Q: The target is a CBM6 domain-containing protein from Streptosporangiales.

Target sequence: MGAVPVVGEATAAPEGYVFAYQGSPTWVLVTMTAARRPDAYEVDLTTRDGRKVKLGNMTVQDGRGTWGATIPVAVHDILVLRFHTPGRDLLARFS

Starting nanobody, numbered sequentially: QVQLVESGGGLVQAGGSLRLSCAASGFTSSNYVAAWYRQAPGKEREWVAAIFSGGGPPRYADSVKGRFTISRDNAKNTVYLQMNSLKPEDTAVYYCNVLVPGAGFFIDPYWGQGTQVTVSA

A model of the two together, with the target as the first chain:
Amino acid sequence: MGAVPVVGEATAAPEGYVFAYQGSPTWVLVTMTAARRPDAYEVDLTTRDGRKVKLGNMTVQDGRGTWGATIPVAVHDILVLRFHTPGRDLLARFS
Amino acid sequence: QVQLVESGGGLVQAGGSLRLSCAASGFTSSNYVAAWYRQAPGKEREWVAAIFSGGGPPRYADSVKGRFTISRDNAKNTVYLQMNSLKPEDTAVYYCNVLVPGAGFFIDPYWGQGTQVTVSA
């Protein structure tokens, strides 16, 4: 599984990447490289069968940052990670 | 080349404490997950704790929550596992694991050789 771009929902502009690692537990790592304000995000995951899982809150500094979480599903069950901010959302859509 | 060396294992009585260290060398990434796993005789390796380089909250297996604390010292490039209130069921070889985003956007796993923890009744 390669990295999945994090893009603005409205702009489709790349702002970072999600890396997923299938293990026990399964991990996601987020690297933001060109994030726009605001600097704080509430992160959730939607599975292919429609379940939504809160992963926690991410902050970045000067448009950059790393963050991670365990997830309760296999990598192939991930549909999308959504990063909620006031006024806009970002997303990383898994194929 | 990344090398991980665990230390701090030993024999301790139930209720006691140990602090494990995982010293990393050859490690240059600012984005990683560091974790501890353990394997008791006759059992599968199990995850214990993890810490993310970006400062997100550490994560713990239910069996160790409230007793174990994972931390890191970036200046020493070292990850720690403080183990308190140890029980005989904590007896295992403890392994350090680091997951690093690598070339081609894949994650490369690295493992140490392990340190033995033995908890006597």

A: The structures and binding effects described here, however plausible, are computed rather than measured.

Q: The first design puts glutamate in place of the binder's Arg59 in CDR2 and asparagine in place of Gly102 in CDR3. Arg59 grazes target Leu55 and Gly68 to Thr70; Gly102 has no steady contact. Does predicted binding improve or worsen?

A: It improves, making this the current lead. Glu59 packs against and hydrogen-bonds to target Thr70, and binder Gly55 gains a backbone hydrogen bond with target Thr66. Asn102 makes no lasting contact, so glutamate accepting a bond from threonine is the likelier cause, though neither replacement is tested alone.

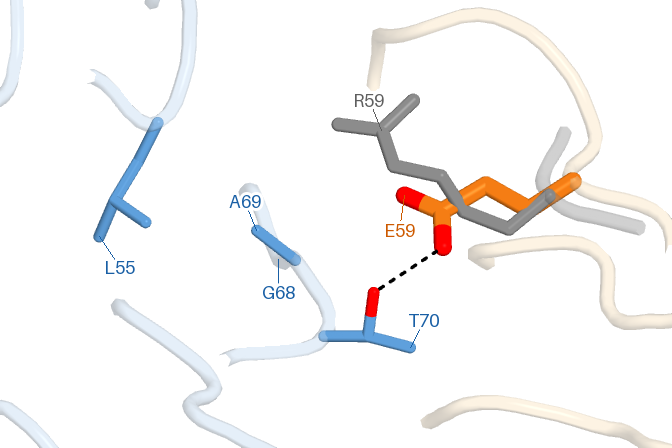
Glutamate in place of Arg59 near target Leu55 and Thr70, with the old side chain gray, the new one orange and target residues blue. Here and below, any dashes link polar atoms that lie close in one sampled model; only those that persist from model to model count as bonds in the text.

Q: Does tyrosine in place of Phe52, a CDR2 residue resting on target Trp27, Leu29, Gly68 and Ala69, raise, lower or preserve predicted binding?

A: It lowers it sharply, and no reliable complex emerges. This version of the loop may not accommodate the extra hydroxyl.

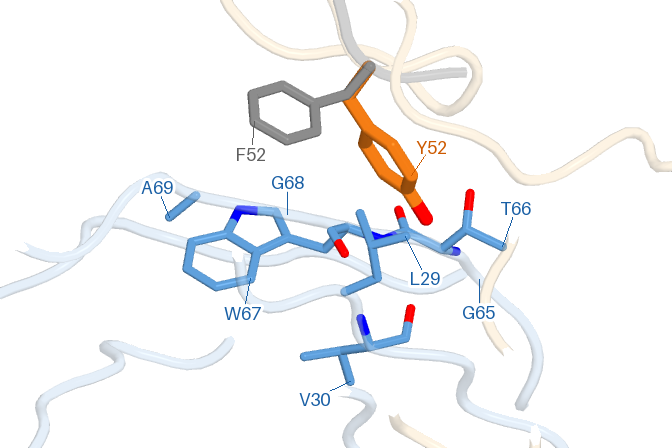
Tyrosine in place of Phe52, overlaid on the lead's pose near target Leu29 and Gly68.

Q: In CDR3, Pro101 touches target Phe19 and Leu29, while Phe105 lies against target Ala3, Tyr17 and Phe19 and bonds to Ala3 backbone to backbone. What's the verdict on threonine in place of Pro101 with tyrosine in place of Phe105?

A: Unfavorable: weaker predicted binding. Thr101 keeps only target Phe19, which Tyr105 merely brushes. Losing the ring's packing and the backbone bond may explain it, but the replacements aren't separated.

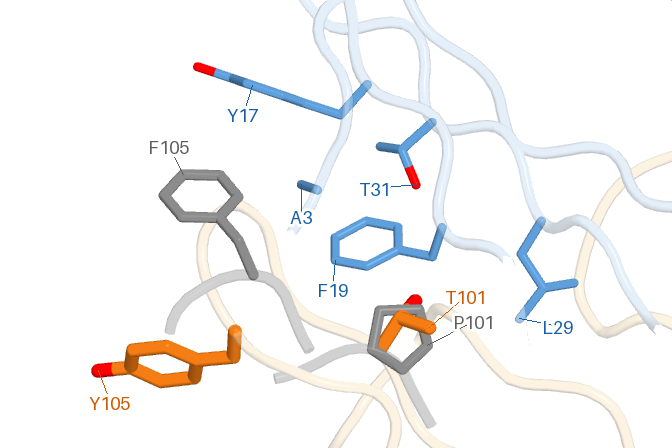
Threonine in place of Pro101 and tyrosine in place of Phe105, near target Tyr17 and Phe19.

Q: Next come glutamate in place of Pro57, a CDR2 residue without steady contacts, arginine in place of Glu59, which bonds to target Thr70, and leucine in place of Phe105 on the Tyr17 and Phe19 patch. Better or worse?

A: Predicted binding is much worse. Glu57 stays free, and Arg59 trades Thr70 for the backbone of target Leu55 and Gly68. Leu105 loses Tyr17 and the Ala3 bond, and binder Gly54 loses its bond to target Thr66. Both loops probably contribute.

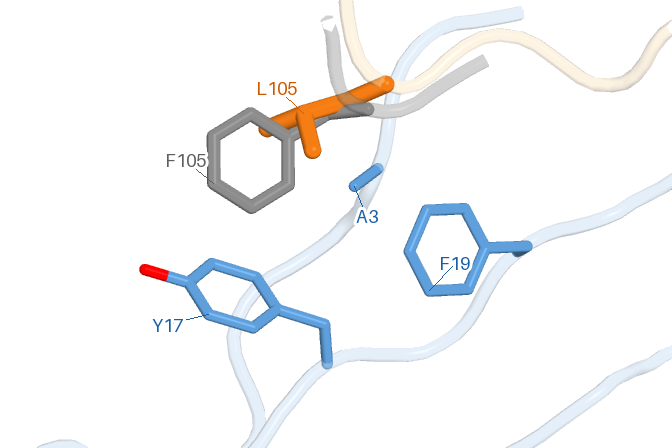
Leucine in place of Phe105, beside target Ala3, Tyr17 and Phe19.

Q: Ser30 in CDR1 skims target Thr66, and Ile107 in CDR3 touches target Phe19, Tyr21 and Leu29. What do aspartate in place of Ser30, isoleucine in place of Phe105 and threonine in place of Ile107 do?

A: They lower predicted binding greatly, leaving no dependable pose. The smaller CDR3 side chains may cover the target's aromatic rings poorly.

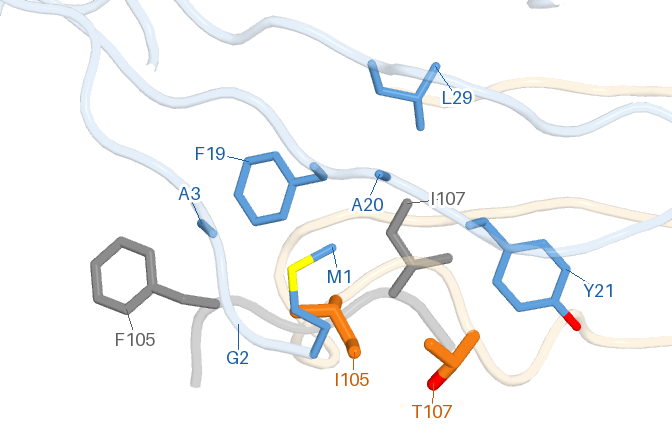
Isoleucine in place of Phe105 and threonine in place of Ile107, overlaid on the lead's pose near target Phe19 and Tyr21.

Q: Leu99 in CDR3 sits against target Tyr21 and Trp27. What's the verdict on asparagine in place of Leu99, lysine in place of the noncontacting Asn102 and serine in place of Phe105?

A: Very unfavorable: the model predicts much weaker binding in a different pose. Asn99 meets target Leu29, Lys102 stays free, and Ser105 grazes target Leu55, Gly68 and Ala69. Making two hydrophobic anchors polar probably dislodges the loop.

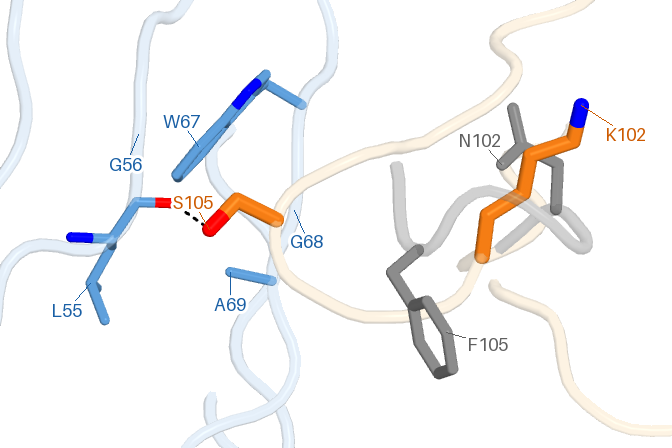
Serine in place of Phe105 and lysine in place of Asn102, with the old binder overlaid on the new pose near target Leu55 and Gly68.

Q: Binder Asn31 in CDR1 hydrogen-bonds to target Thr31 and touches Thr66. Do phenylalanine in place of Asn31 and arginine in place of Phe52 help or hurt?

A: They are predicted to hurt badly, with no convincing complex. One removes a hydrogen-bonding side chain and the other brings charge to a hydrophobic patch; either could be responsible.

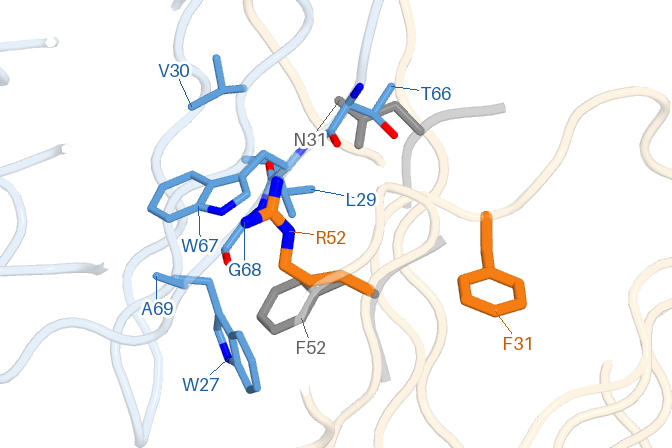
Phenylalanine in place of Asn31 and arginine in place of Phe52, overlaid on the lead's pose near target Trp27 and Thr66.

Q: Does tyrosine in place of Ala50, which touches target Trp27 from CDR2, raise or lower predicted binding?

A: It lowers it steeply, and the pose becomes uncertain. There is probably too little room for a ring where a methyl group fits.

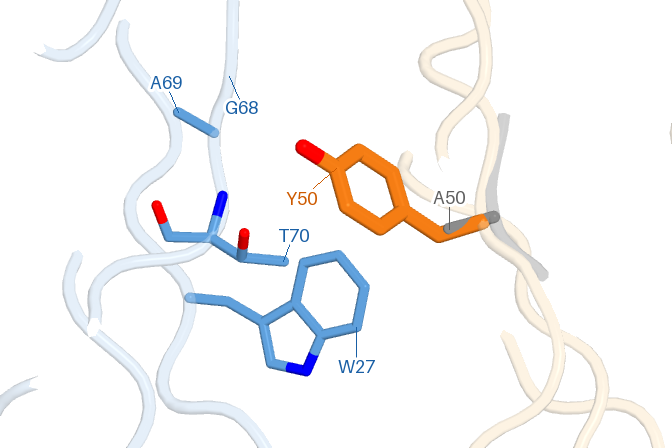
Tyrosine in place of Ala50, overlaid on the lead's pose near target Trp27.

Q: What's the verdict on serine alone in place of Leu99, the contact with target Tyr21 and Trp27?

A: Unfavorable: far weaker predicted binding and no trustworthy pose. This isolates Leu99, suggesting that those rings need a substantial nonpolar partner.

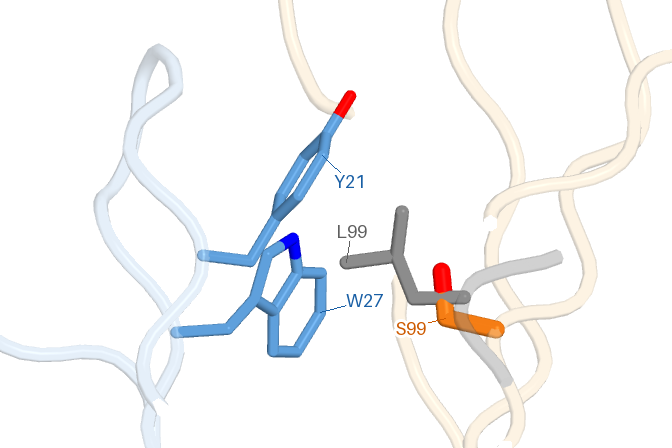
Serine in place of Leu99, beside target Tyr21 and Trp27.

Q: Do tyrosine in place of Phe52 and asparagine in place of Phe105, the rings against target Trp27 and Phe19 respectively, improve or worsen things?

A: Predicted binding worsens greatly, with no settled pose. Tyr52 alone already does that to this lead, so the asparagine's effect is unclear.

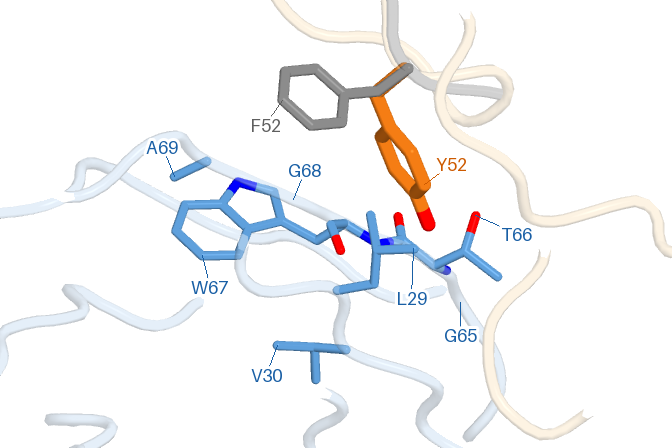
Tyrosine in place of Phe52, overlaid on the lead's pose near target Leu29 and Ala69.

Q: Val33 in CDR1 touches target Trp27 and Leu29. What do methionine in place of Val33, histidine in place of Phe52 and leucine in place of Ile107 do?

A: They lower predicted binding markedly. Met33 adds target Val28, but His52 leaves Trp27 and Leu29 for Trp67 and Gly68, bonding to the latter's backbone. Leu107 loses Leu29, and binder Asn31 and Gly55 lose their hydrogen bonds. The new contacts apparently don't repay those losses.

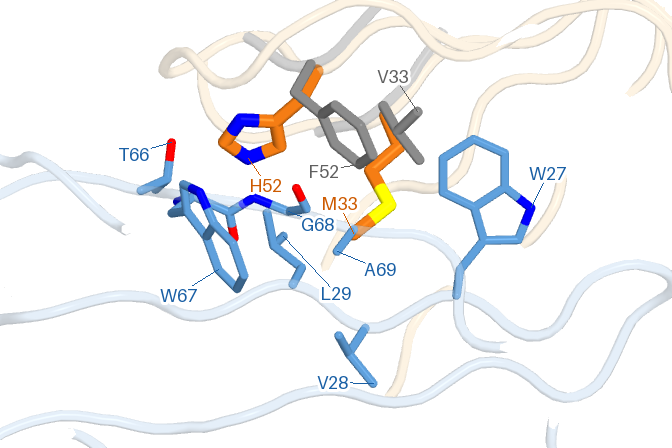
Methionine in place of Val33 and histidine in place of Phe52, near target Trp27, Leu29 and Gly68.

Q: And the verdict on glycine in place of Pro101, which meets target Phe19 and Leu29?

A: Unfavorable: much weaker predicted binding, without a credible pose. Glycine offers no side chain to pack and may leave CDR3 too flexible.

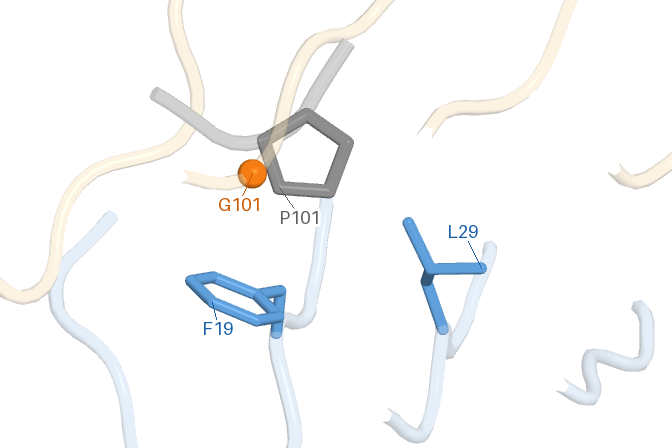
Glycine in place of Pro101, beside target Phe19 and Leu29.

Q: Do leucine in place of Phe52, on target Trp27 and Leu29, and tyrosine in place of Phe105, on target Tyr17 and Phe19, help or hurt?

A: Predicted binding suffers heavily, and no clear pose emerges. Leucine may be a poor substitute for a flat ring, although Tyr105 could share the blame.

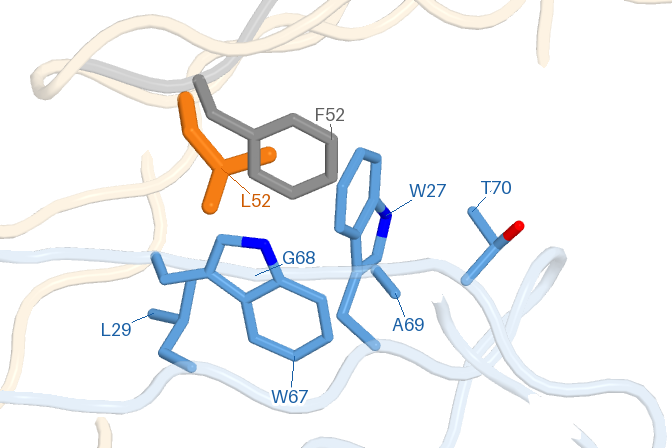
Leucine in place of Phe52, near target Trp27, Leu29 and Ala69.

Q: Does tryptophan in place of Phe52, at that same patch, raise or lower predicted binding?

A: It lowers it substantially. Trp52 touches target Trp27, Trp67 and Gly68 but loses Leu29 and Ala69, while binder Gly54 and Gly55 lose their bonds to target Thr66. The larger ring seems to push CDR2 out of position.

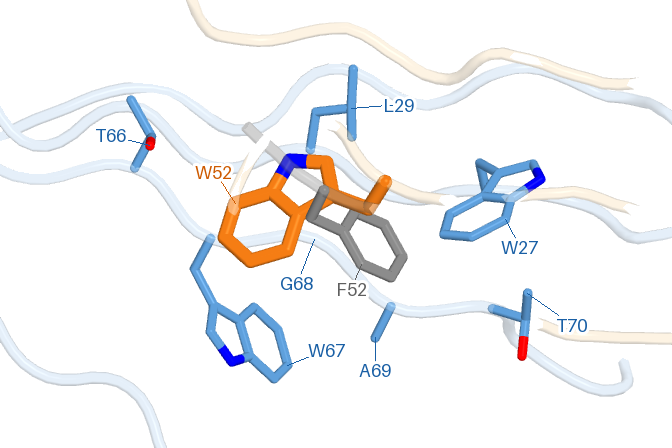
Tryptophan in place of Phe52, near target Trp27, Thr66 and Trp67.

Q: What's the verdict on serine in place of Gly55, whose backbone bonds to target Thr66 from CDR2?

A: Favorable: stronger predicted binding, so it becomes the current lead. Ser55 keeps that bond and adds one to the backbone of target Thr59. A small hydroxyl side chain appears to gain a partner without disturbing the loop.

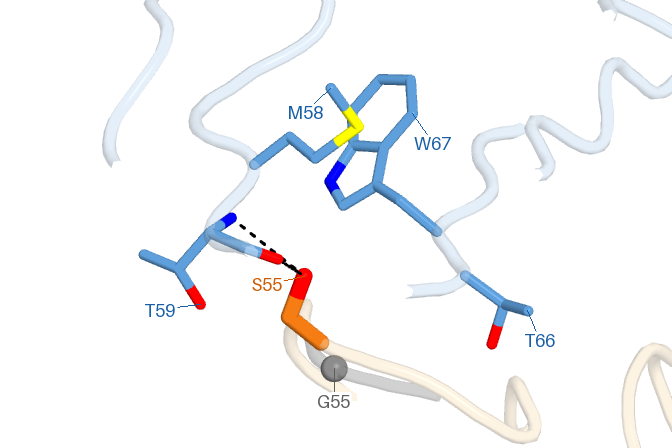
Serine in place of Gly55, beside target Thr59 and Thr66.

Q: Now take alanine in place of Pro57, alanine in place of Pro101 and asparagine in place of Gly104 in CDR3. Only Pro101 has steady contacts, with target Phe19 and Leu29. Better or worse?

A: Predicted binding improves, and all three carry forward. Ala101 keeps only Phe19, Ala57 and Asn104 make no steady contact, and binder Ser55 gains another bond to target Thr66's backbone. The contacts don't reveal which replacement helps; loop shape may matter.

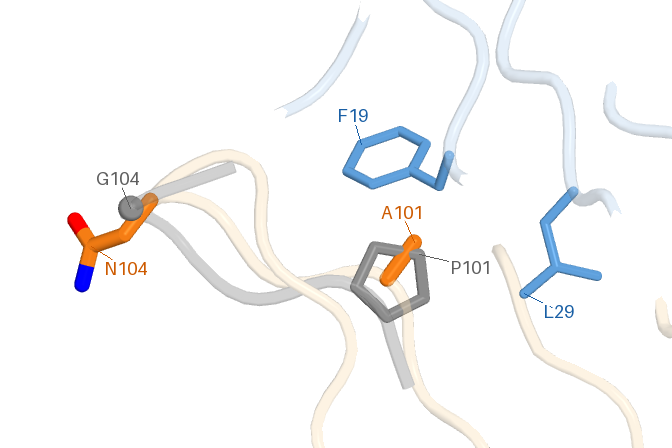
Alanine in place of Pro101 and asparagine in place of Gly104, with target Phe19 and Leu29.

Q: Gly56 in CDR2 skims target Trp67 and Gly68. Does alanine in place of Gly56, with tyrosine in place of Phe52 on the Trp27 and Leu29 patch, raise or lower predicted binding?

A: It raises it, giving a new current lead. Tyr52 retains phenylalanine's packing and bonds to the backbone of target Ala69 and Thr70, while Ala56 settles against Trp67 and Gly68. Binder Tyr37 gains a bond to target Trp27 and Ile107 reaches target Ala20, though Ser55 loses its extra Thr66 bond. Since tyrosine fared badly earlier, Ala56 or the intervening replacements probably let its hydroxyl fit.

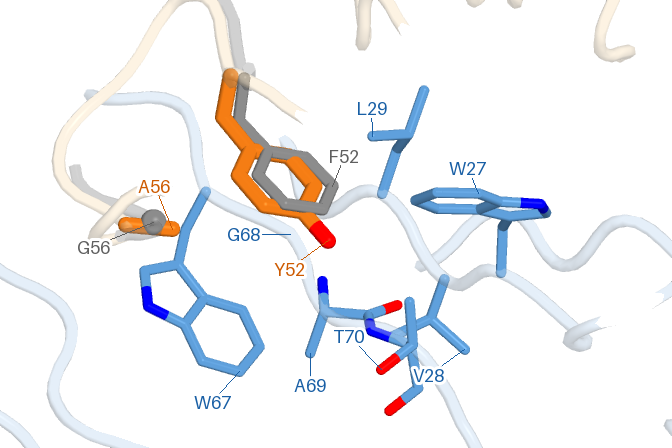
Tyrosine in place of Phe52 and alanine in place of Gly56, near target Trp67, Ala69 and Thr70.

Q: What's the verdict on tyrosine in place of Ile107, which touches target Phe19, Ala20, Tyr21 and Leu29?

A: Unfavorable: far weaker predicted binding, with no reliable pose. The ring is probably too bulky there.

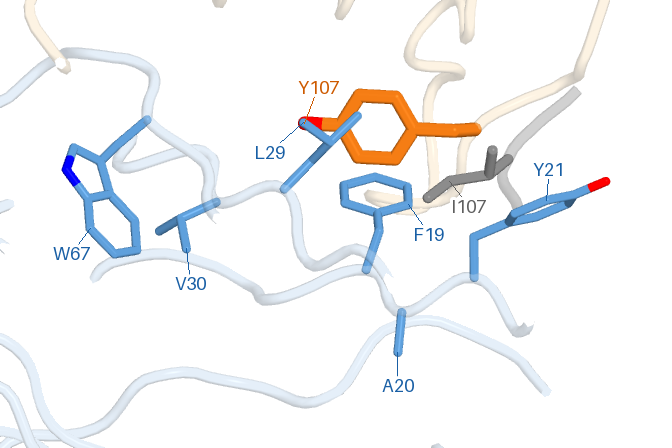
Tyrosine in place of Ile107, overlaid on the lead's pose near target Phe19 and Tyr21.

Q: Which design is best overall?

A: The one carrying Tyr52, Ser55, Ala56, Ala57, Glu59, Ala101, Asn102 and Asn104. It has a confidently modelled interface and is predicted to bind far better than the start.

Final sequence: QVQLVESGGGLVQAGGSLRLSCAASGFTSSNYVAAWYRQAPGKEREWVAAIYSGSAAPEYADSVKGRFTISRDNAKNTVYLQMNSLKPEDTAVYYCNVLVANANFFIDPYWGQGTQVTVSA

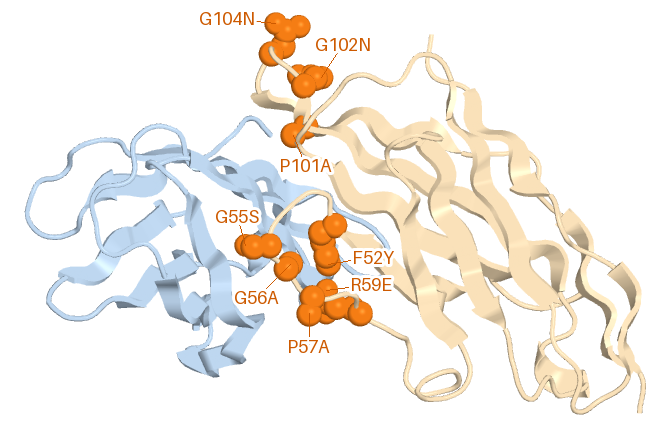
The final complex, with the target pale blue, the binder pale orange and side chains differing from the start as orange spheres.

Q: What does this target want from a binder?

A: The predictions favor close nonpolar packing over target Phe19, Tyr21, Trp27 and Leu29. On the binder, that means leucine at 99, isoleucine at 107, alanine at 50, and alanine or proline at 101. Phenylalanine is favored at 105, although it is only ever replaced alongside other residues. Position 52 suits phenylalanine, or tyrosine when the surrounding sequence allows.

Beside that core, they favor CDR2 hydrogen bonds: binder residues 53 to 55 with target Thr66, Ser55 with target Thr59, and Glu59 with target Thr70. They disfavor bulky rings at binder positions 50 and 107, tryptophan at 52, small polar residues at 99 and glycine at 101.